# Designing a nanobody against a Halomicrobium TrmB-domain protein

The target is the transcription regulator TrmB C-terminal domain-containing protein from Halomicrobium.

Target sequence: MTVDTEVFERDAILDRVRELADSAVSEVALSVPHTVLPELDATLSAAVDRGLLVLVLVWDPPHDERSKHELPSLAGRSTVARRSQDIAPVFCCVDNERGLIGNGSSITDDGSDDVATTFDFQEVAHGLYRDFVTNFWMFASEIHARAVPELPVAYDGIRHAVTNVALCLRDEVAIRCRATGRDPETGAKRTVDGRVLNVHQRMVYPASSSLPIENSILVEDDGRQWIGGPHAVLEDVAAERLSLRRA

Starting nanobody, numbered sequentially along the chain: QVQLQESGGGLVQAGDSLRLSCAASGRTISLYTMGWFRQAPGKEREFVAASGLQTYYADSVKGRFTISRNNAKNTVYLQMNSLKPEDTAVYYCVAELLGFSSIPSEDSGSAYWGQGTQVTVSS

Backbone model:
Amino acid sequence: MTVDTEVFERDAILDRVRELADSAVSEVALSVPHTVLPELDATLSAAVDRGLLVLVLVWDPPHDERSKHELPSLAGRSTVARRSQDIAPVFCCVDNERGLIGNGSSITDDGSDDVATTFDFQEVAHGLYRDFVTNFWMFASEIHARAVPELPVAYDGIRHAVTNVALCLRDEVAIRCRATGRDPETGAKRTVDGRVLNVHQRMVYPASSSLPIENSILVEDDGRQWIGGPHAVLEDVAAERLSLRRA
Amino acid sequence: QVQLQESGGGLVQAGDSLRLSCAASGRTISLYTMGWFRQAPGKEREFVAASGLQTYYADSVKGRFTISRNNAKNTVYLQMNSLKPEDTAVYYCVAELLGFSSIPSEDSGSAYWGQGTQVTVSS
Repeated sequence: MTVDTEVFERDAILDRVRELADSAVSEVALSVPHTVLPELDATLSAAVDRGLLVLVLVWDPPHDERSKHELPSLAGRSTVARRSQDIAPVFCCVDNERGLIGNGSSITDDGSDDVATTFDFQEVAHGLYRDFVTNFWMFASEIHARAVPELPVAYDGIRHAVTNVALCLRDEVAIRCRATGRDPETGAKRTVDGRVLNVHQRMVYPASSSLPIENSILVEDDGRQWIGGPHAVLEDVAAERLSLRRA
Repeated sequence: QVQLQESGGGLVQAGDSLRLSCAASGRTISLYTMGWFRQAPGKEREFVAASGLQTYYADSVKGRFTISRNNAKNTVYLQMNSLKPEDTAVYYCVAELLGFSSIPSEDSGSAYWGQGTQVTVSS
């Protein structure tokens, strides 16, 4: 069986985006022109309803100045949405493992070549997500962020946990975080559980890190402990699971 | 790991056309920005063309050269038309993981390079 790594035509690309997002179990990162948002509405709403982290970057397609006056609402269709000042690639990455990427003129109505390339290797997904953040997300304007989530909530991913911590801290909601994982230096099993003091992130305003992809949570648990993701090397815990609850 | 092997170089007359090929192995090129650089004797290596999310050309070759790719054959091509003596150089194929950047970075250390193929254009 031959796996098709290229997807041609606007509608097929959008079908693949819907298939990817529908298959996601933890995260969706999406970059699209605003003109296709109505066609992704049900998919994005379902992803939010499943409790996923849904990051949406929207931008204006080439030569479409009239559409700048009105955007569809992204409440209920994203966790955080931003609007890029620049045309960005078409991008969908799910669970930090697989997705597609295409030219910024793809899936627009201008009749250009519509093609996207699919990927399903974690190494590729990590690099493309980093580029998505460093080249576009961090410079884009926040146009939506969800309300503080109902707690308690458990997370498999550091990005989702950090985003919700940031939303809680922004609204001055006191929270505690429990993280289980490993000591980055020794590999020994490690658990921390404490009151959240701070967060490093650039997903929601205000940003709390000068580094574009730093995601960590500071807790008080018999001293200050930094919680990072499962591949953390600088934090005190490389977390495999996290939960948040009200303090 | 990506390995690149160029072919199609040679000696031609000014005004002729030549097509370079670069066969890749180890990984599918569909995930890579593929490009061509060239280096004339005594000069620094310079960008020629790249095919990634978008296609880019150096000003000196726009309208004369065309980069293309066949992902099924894992091969990238450089069609060189209206060749001039100043196009004489060793032409290198390059691959860098597909990203939001447009042109492979000569200094990145993350790019894979071929051995090069000589193109000589006589008057």

All structures and binding outcomes here are computed predictions, not measurements.

## Binder positions 30, 31 and 100

What happens when the starting nanobody, our first reference, takes S30R and L31N together? Both sit in CDR1, where S30 grazes target T5 and T117, and L31 rests against target F119 and F121.

Result: Predicted affinity falls sharply, and no reliable pose emerges. Polar asparagine may be a poor partner for the phenylalanines, but the long, charged arginine could also be responsible.

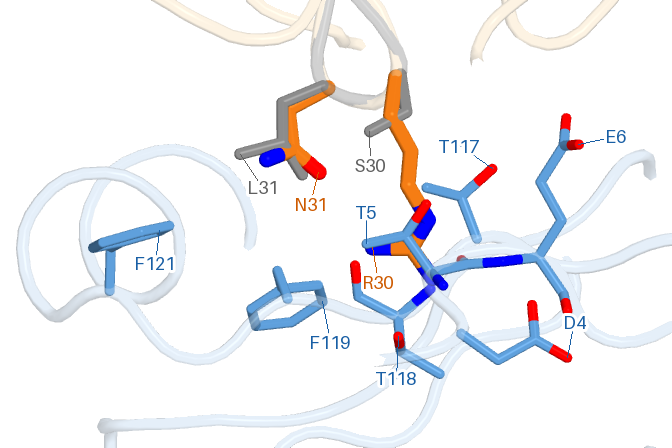
S30R and L31N with target T5, T117, F119 and F121; close-ups show old side chains in gray, new ones in orange and target residues in blue. Dashes in these pictures mark polar contacts in a single prediction; some don't hold up in repeat predictions, and the text doesn't count them.

How does F100H fare in CDR3? F100 nestles among target P89, F91, I101, L128, D131, F132, N135 and F136, and its backbone hydrogen-bonds to D131.

Result: The mutation is predicted to impair binding, and the binder's placement becomes uncertain. Histidine keeps a ring but adds polar nitrogens, which are probably costly to bury in this largely hydrophobic pocket.

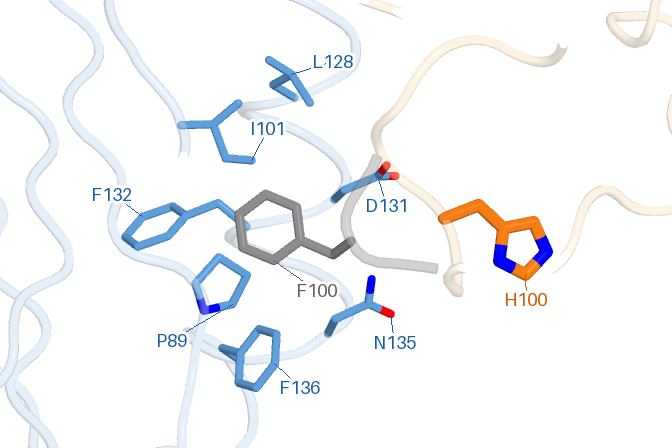
F100H with target P89, I101, L128, D131, F132 and F136.

What does S30L do on its own, replacing the serine that only brushes target T5 and T117?

Result: Predicted affinity rises, and this design becomes the reference. L30 lies against target D4, T5, E6 and T117, while neighboring L31 picks up target D4 and T117. Leucine likely covers surface that serine is too short to reach, since even polar target residues offer carbon atoms to pack against.

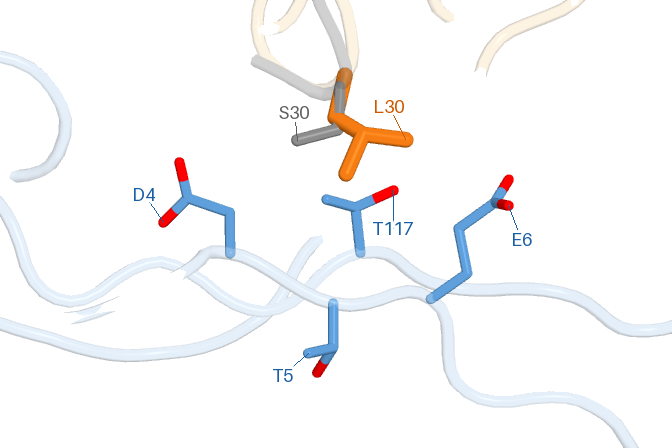
S30L with target D4, T5, E6 and T117.

## CDR3 at the target helices, and binder L31

Does G99S matter? This CDR3 glycine makes only glancing contact with L128 and D131 on a target helix.

Result: It brings a predicted gain and joins S30L in the reference. The contacts do not explain why: S99 touches the same residues just as lightly, and binder L31 loses target T117. Serine may restrain the loop more than flexible glycine does.

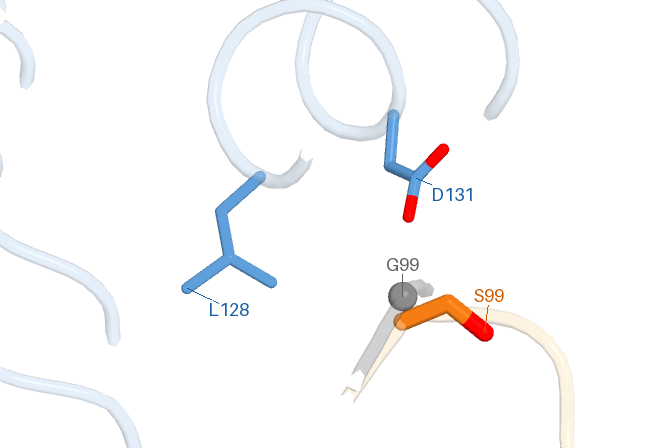
G99S with target L128 and D131.

What about a pair of aromatic mutations, L31W and S99Y? Binder L31 now contacts target D4, F119 and V124, while S99 skims target L128 and D131.

Result: The design is far inferior by the score and has no dependable pose. Either large ring could crowd the interface, and this pairing cannot separate their effects.

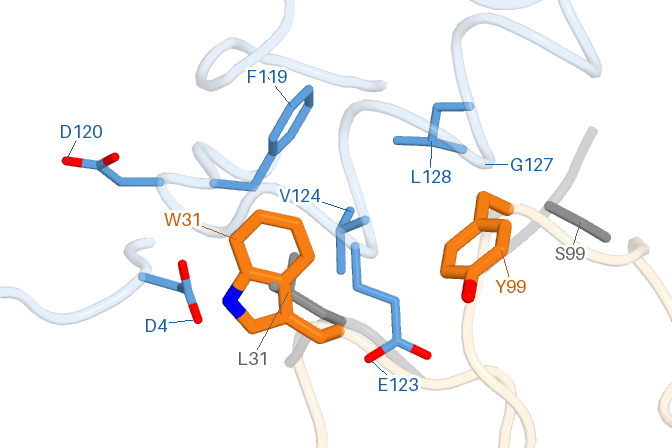
L31W and S99Y with target D4, F119, V124 and L128.

How does F100M compare? The binder's phenylalanine sits among target P89, F91, I101, L128, D131, F132 and F136, with a backbone hydrogen bond to D131.

Result: Methionine is predicted to stabilize the complex, so the reference now carries M100. It keeps all of those contacts, hydrogen bond included. A flexible nonpolar chain may fit the pocket more comfortably than a rigid ring. Considered alongside F100H, this suggests that hydrophobicity matters here more than aromaticity.

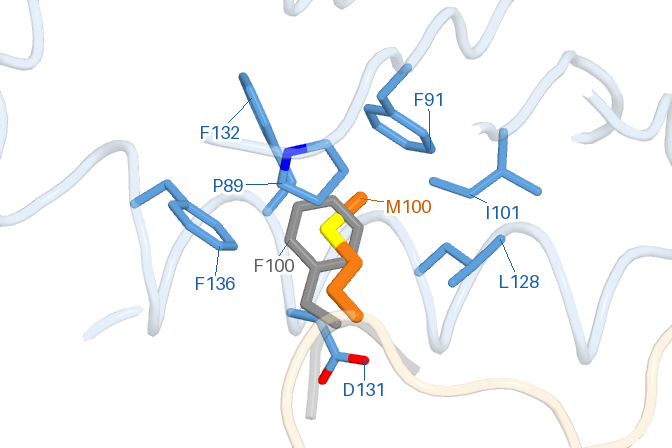
F100M with target P89, F91, I101, L128, D131, F132 and F136.

What follows from L31E, which puts a negative charge where the binder's leucine meets target D4, F119 and V124?

Result: A large predicted loss follows, with no trustworthy pose. Glutamate would probably have to shed water beside the target's nonpolar F119 and V124, and the target's acidic D4 may repel it too.

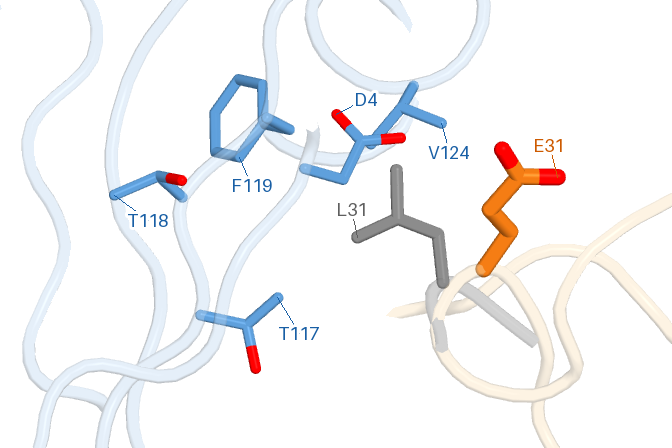
L31E with target D4, F119 and V124.

## Side-chain size and polarity across the three loops

What is the effect of trimming CDR2 with L53A? L53 lies against target P89, I101, G102 and N103, and its backbone forms a hydrogen bond with N103.

Result: Predicted affinity drops steeply. A53 retains just a faint contact with target N103, the hydrogen bond disappears, and binder L97 loses target V124. Alanine still has the backbone atoms for that bond, so leucine's packing probably helps hold the loop in position.

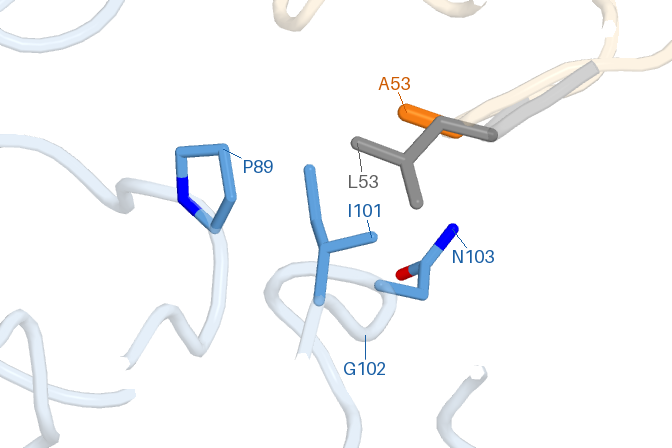
L53A with target P89, I101, G102 and N103.

How does S99F do alone? In the current reference, this CDR3 serine has come to form a hydrogen bond with target D131.

Result: The mutation is predicted to destabilize the complex severely, and no pose can be assigned with confidence. Phenylalanine lacks serine's hydroxyl, but so does the glycine tolerated here earlier. Bulk against the target helix is therefore the likelier problem, which would also fit the design containing S99Y.

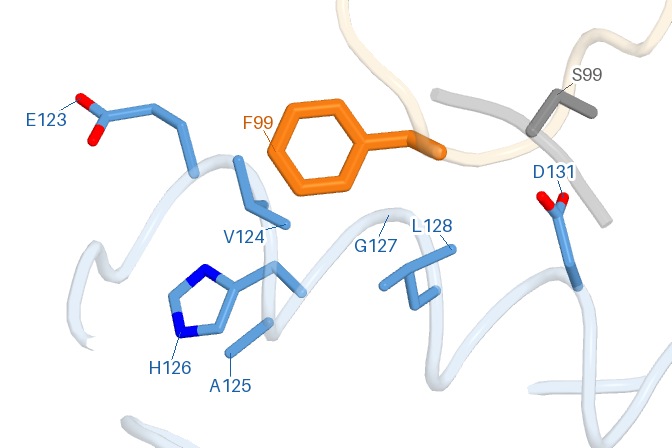
S99F with target V124, G127, L128 and D131.

Nearby in CDR3, binder L97 rests on target E123 and V124. What does L97Y change?

Result: The design is much inferior by the score, and its binding geometry is unresolved. Tyrosine's longer, stiffer side chain may not fit where leucine meets the helix, though no dependable contacts are available to confirm this.

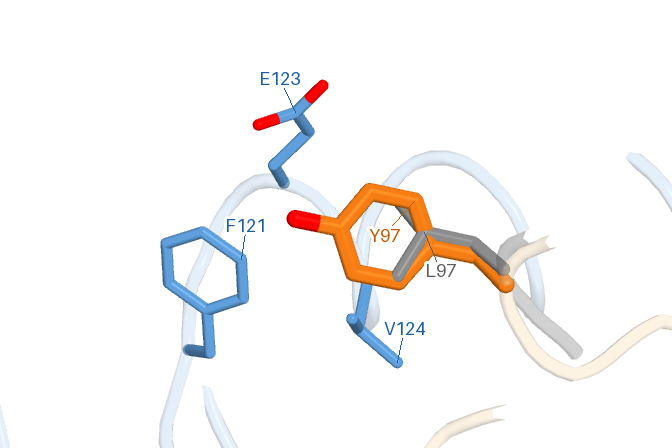
L97Y with target F121, E123 and V124.

Back in CDR1, how does L31H behave in place of the leucine touching target D4, F119 and V124?

Result: Histidine is predicted to impair binding heavily, leaving no convincing pose. Both single mutations at this position add polarity and bring large predicted losses, so the site seems to need a nonpolar side chain. The paired designs with L31N and L31W are consistent with a preference for leucine, without proving it.

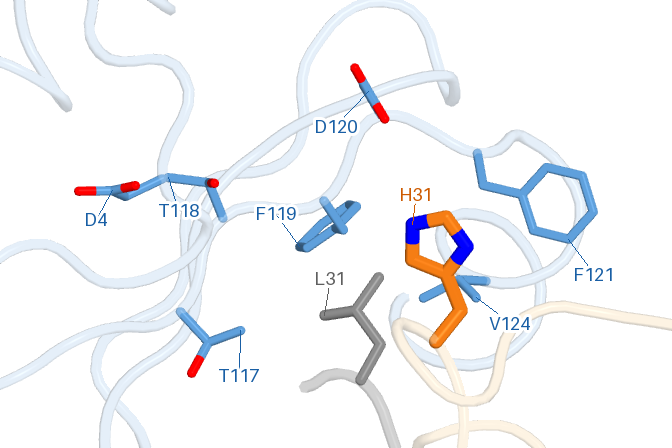
L31H with target D4, F119, F121 and V124.

## Around target N103, N135 and the N-terminal strand

What do Q54Y and S101V do together? In CDR2, Q54 has no lasting contact with the target, while in CDR3, S101 hydrogen-bonds to target N135.

Result: The pair is predicted to improve binding, and both mutations enter the reference. Y54 leans on target N103 and hydrogen-bonds to the backbone of target G104. V101 gives up serine's hydrogen bond and instead packs against target N135 and F136. Each plausibly extends the interface, but neither is tested alone, so the credit cannot be divided.

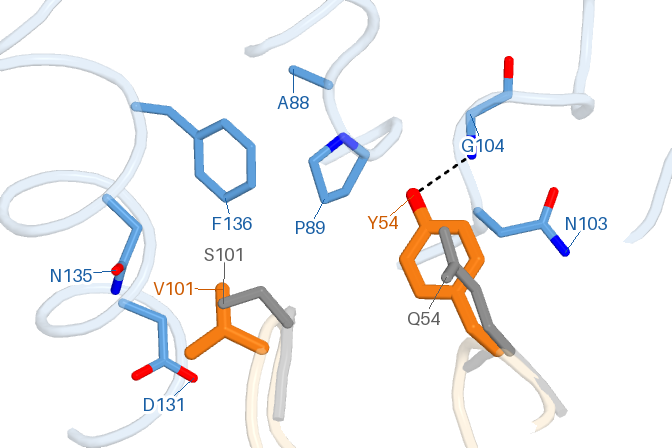
Q54Y and S101V with target N103, G104, N135 and F136.

What if position 53 grows, through L53F? The binder's leucine still touches target P89, I101, G102 and N103, with its backbone hydrogen bond to N103.

Result: The predicted loss is large. F53 touches the same residues, but the backbone hydrogen bond is gone, and binder Y54 loses both its packing on target N103 and its bond to target G104. The ring probably pushes CDR2 out of position. Since alanine also fares poorly, this site appears selective for size and shape.

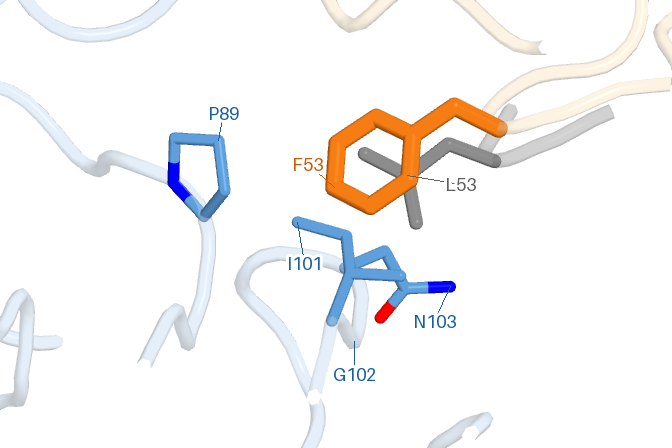
L53F with target P89, I101, G102 and N103.

Does branching matter at binder position 30? L30I puts an isomer in place of the leucine lying against target D4, T5, E6 and T117.

Result: Predicted affinity is essentially unchanged, and the reference keeps L30. Isoleucine reaches the same residues, suggesting that this surface accepts a medium-sized aliphatic side chain with either branching pattern.

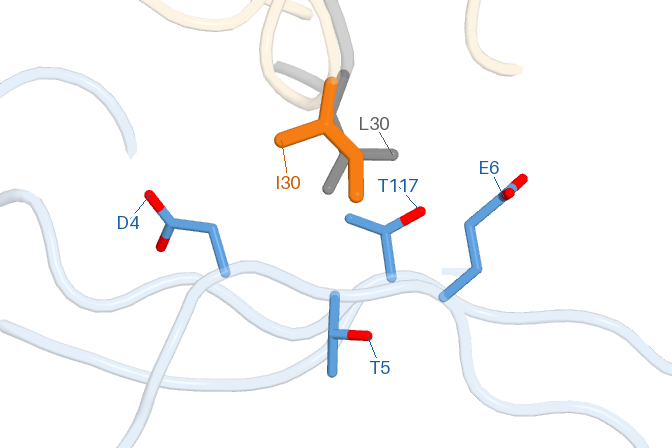
L30I with target D4, T5, E6 and T117.

How do Y54H and S99G fare in combination? Binder Y54 contacts target N103 and hydrogen-bonds to the G104 backbone, while binder S99 hydrogen-bonds to target D131.

Result: Predicted affinity falls a long way, and the binder shifts on the target. H54 now meets target V115, and G99 only grazes target P89 and N103. Binder L30 loses target T5 and T117, and binder L53 loses its backbone bond to N103. Removing both hydroxyl groups may loosen the pose, although neither mutation can be singled out.

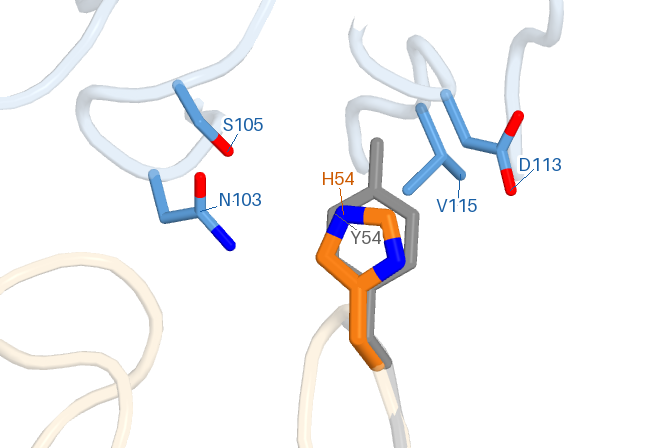
Y54H with target N103, S105, D113 and V115.

## What this target wants from a binder

The best design carries S30L, Q54Y, G99S, F100M and S101V. It is far superior to the starting nanobody by the score, and its interface is predicted with confidence.

Best design: QVQLQESGGGLVQAGDSLRLSCAASGRTILLYTMGWFRQAPGKEREFVAASGLYTYYADSVKGRFTISRNNAKNTVYLQMNSLKPEDTAVYYCVAELLSMVSIPSEDSGSAYWGQGTQVTVSS

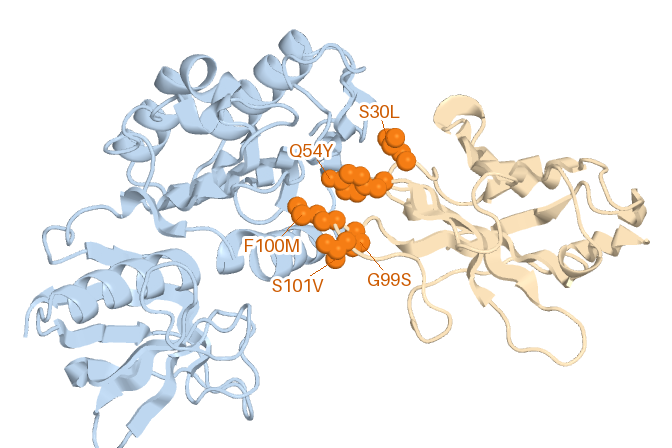
The whole final complex, with the target in pale blue, the binder in pale orange and side chains that differ from the start as orange spheres.

The predictions favor medium-sized nonpolar side chains at the main packing sites. Binder position 100 fills the pocket lined by target P89, F91, I101, L128, F132 and F136, where methionine outranks phenylalanine and histidine trails both. Leucine is preferred at binder position 31 against target F119, F121 and V124, at 53 against target P89 and I101 to N103, and at 97 against target E123 and V124. Position 30 takes leucine or isoleucine beside target D4 to E6 and T117.

Hydrogen bonds accompany this packing in the model. Target D131 bonds to binder S99 and the M100 backbone, target N103 to the L53 backbone, and target E6 to the binder's framework residue N71, which is never varied here. Binder Y54 and V101 are favored as a pair, reaching target G104 and F136 respectively.

The predictions argue against charged or polar side chains at binder position 31, a polar ring at 100, shrinking 53 to alanine, and aromatic rings at 53, 97 or 99.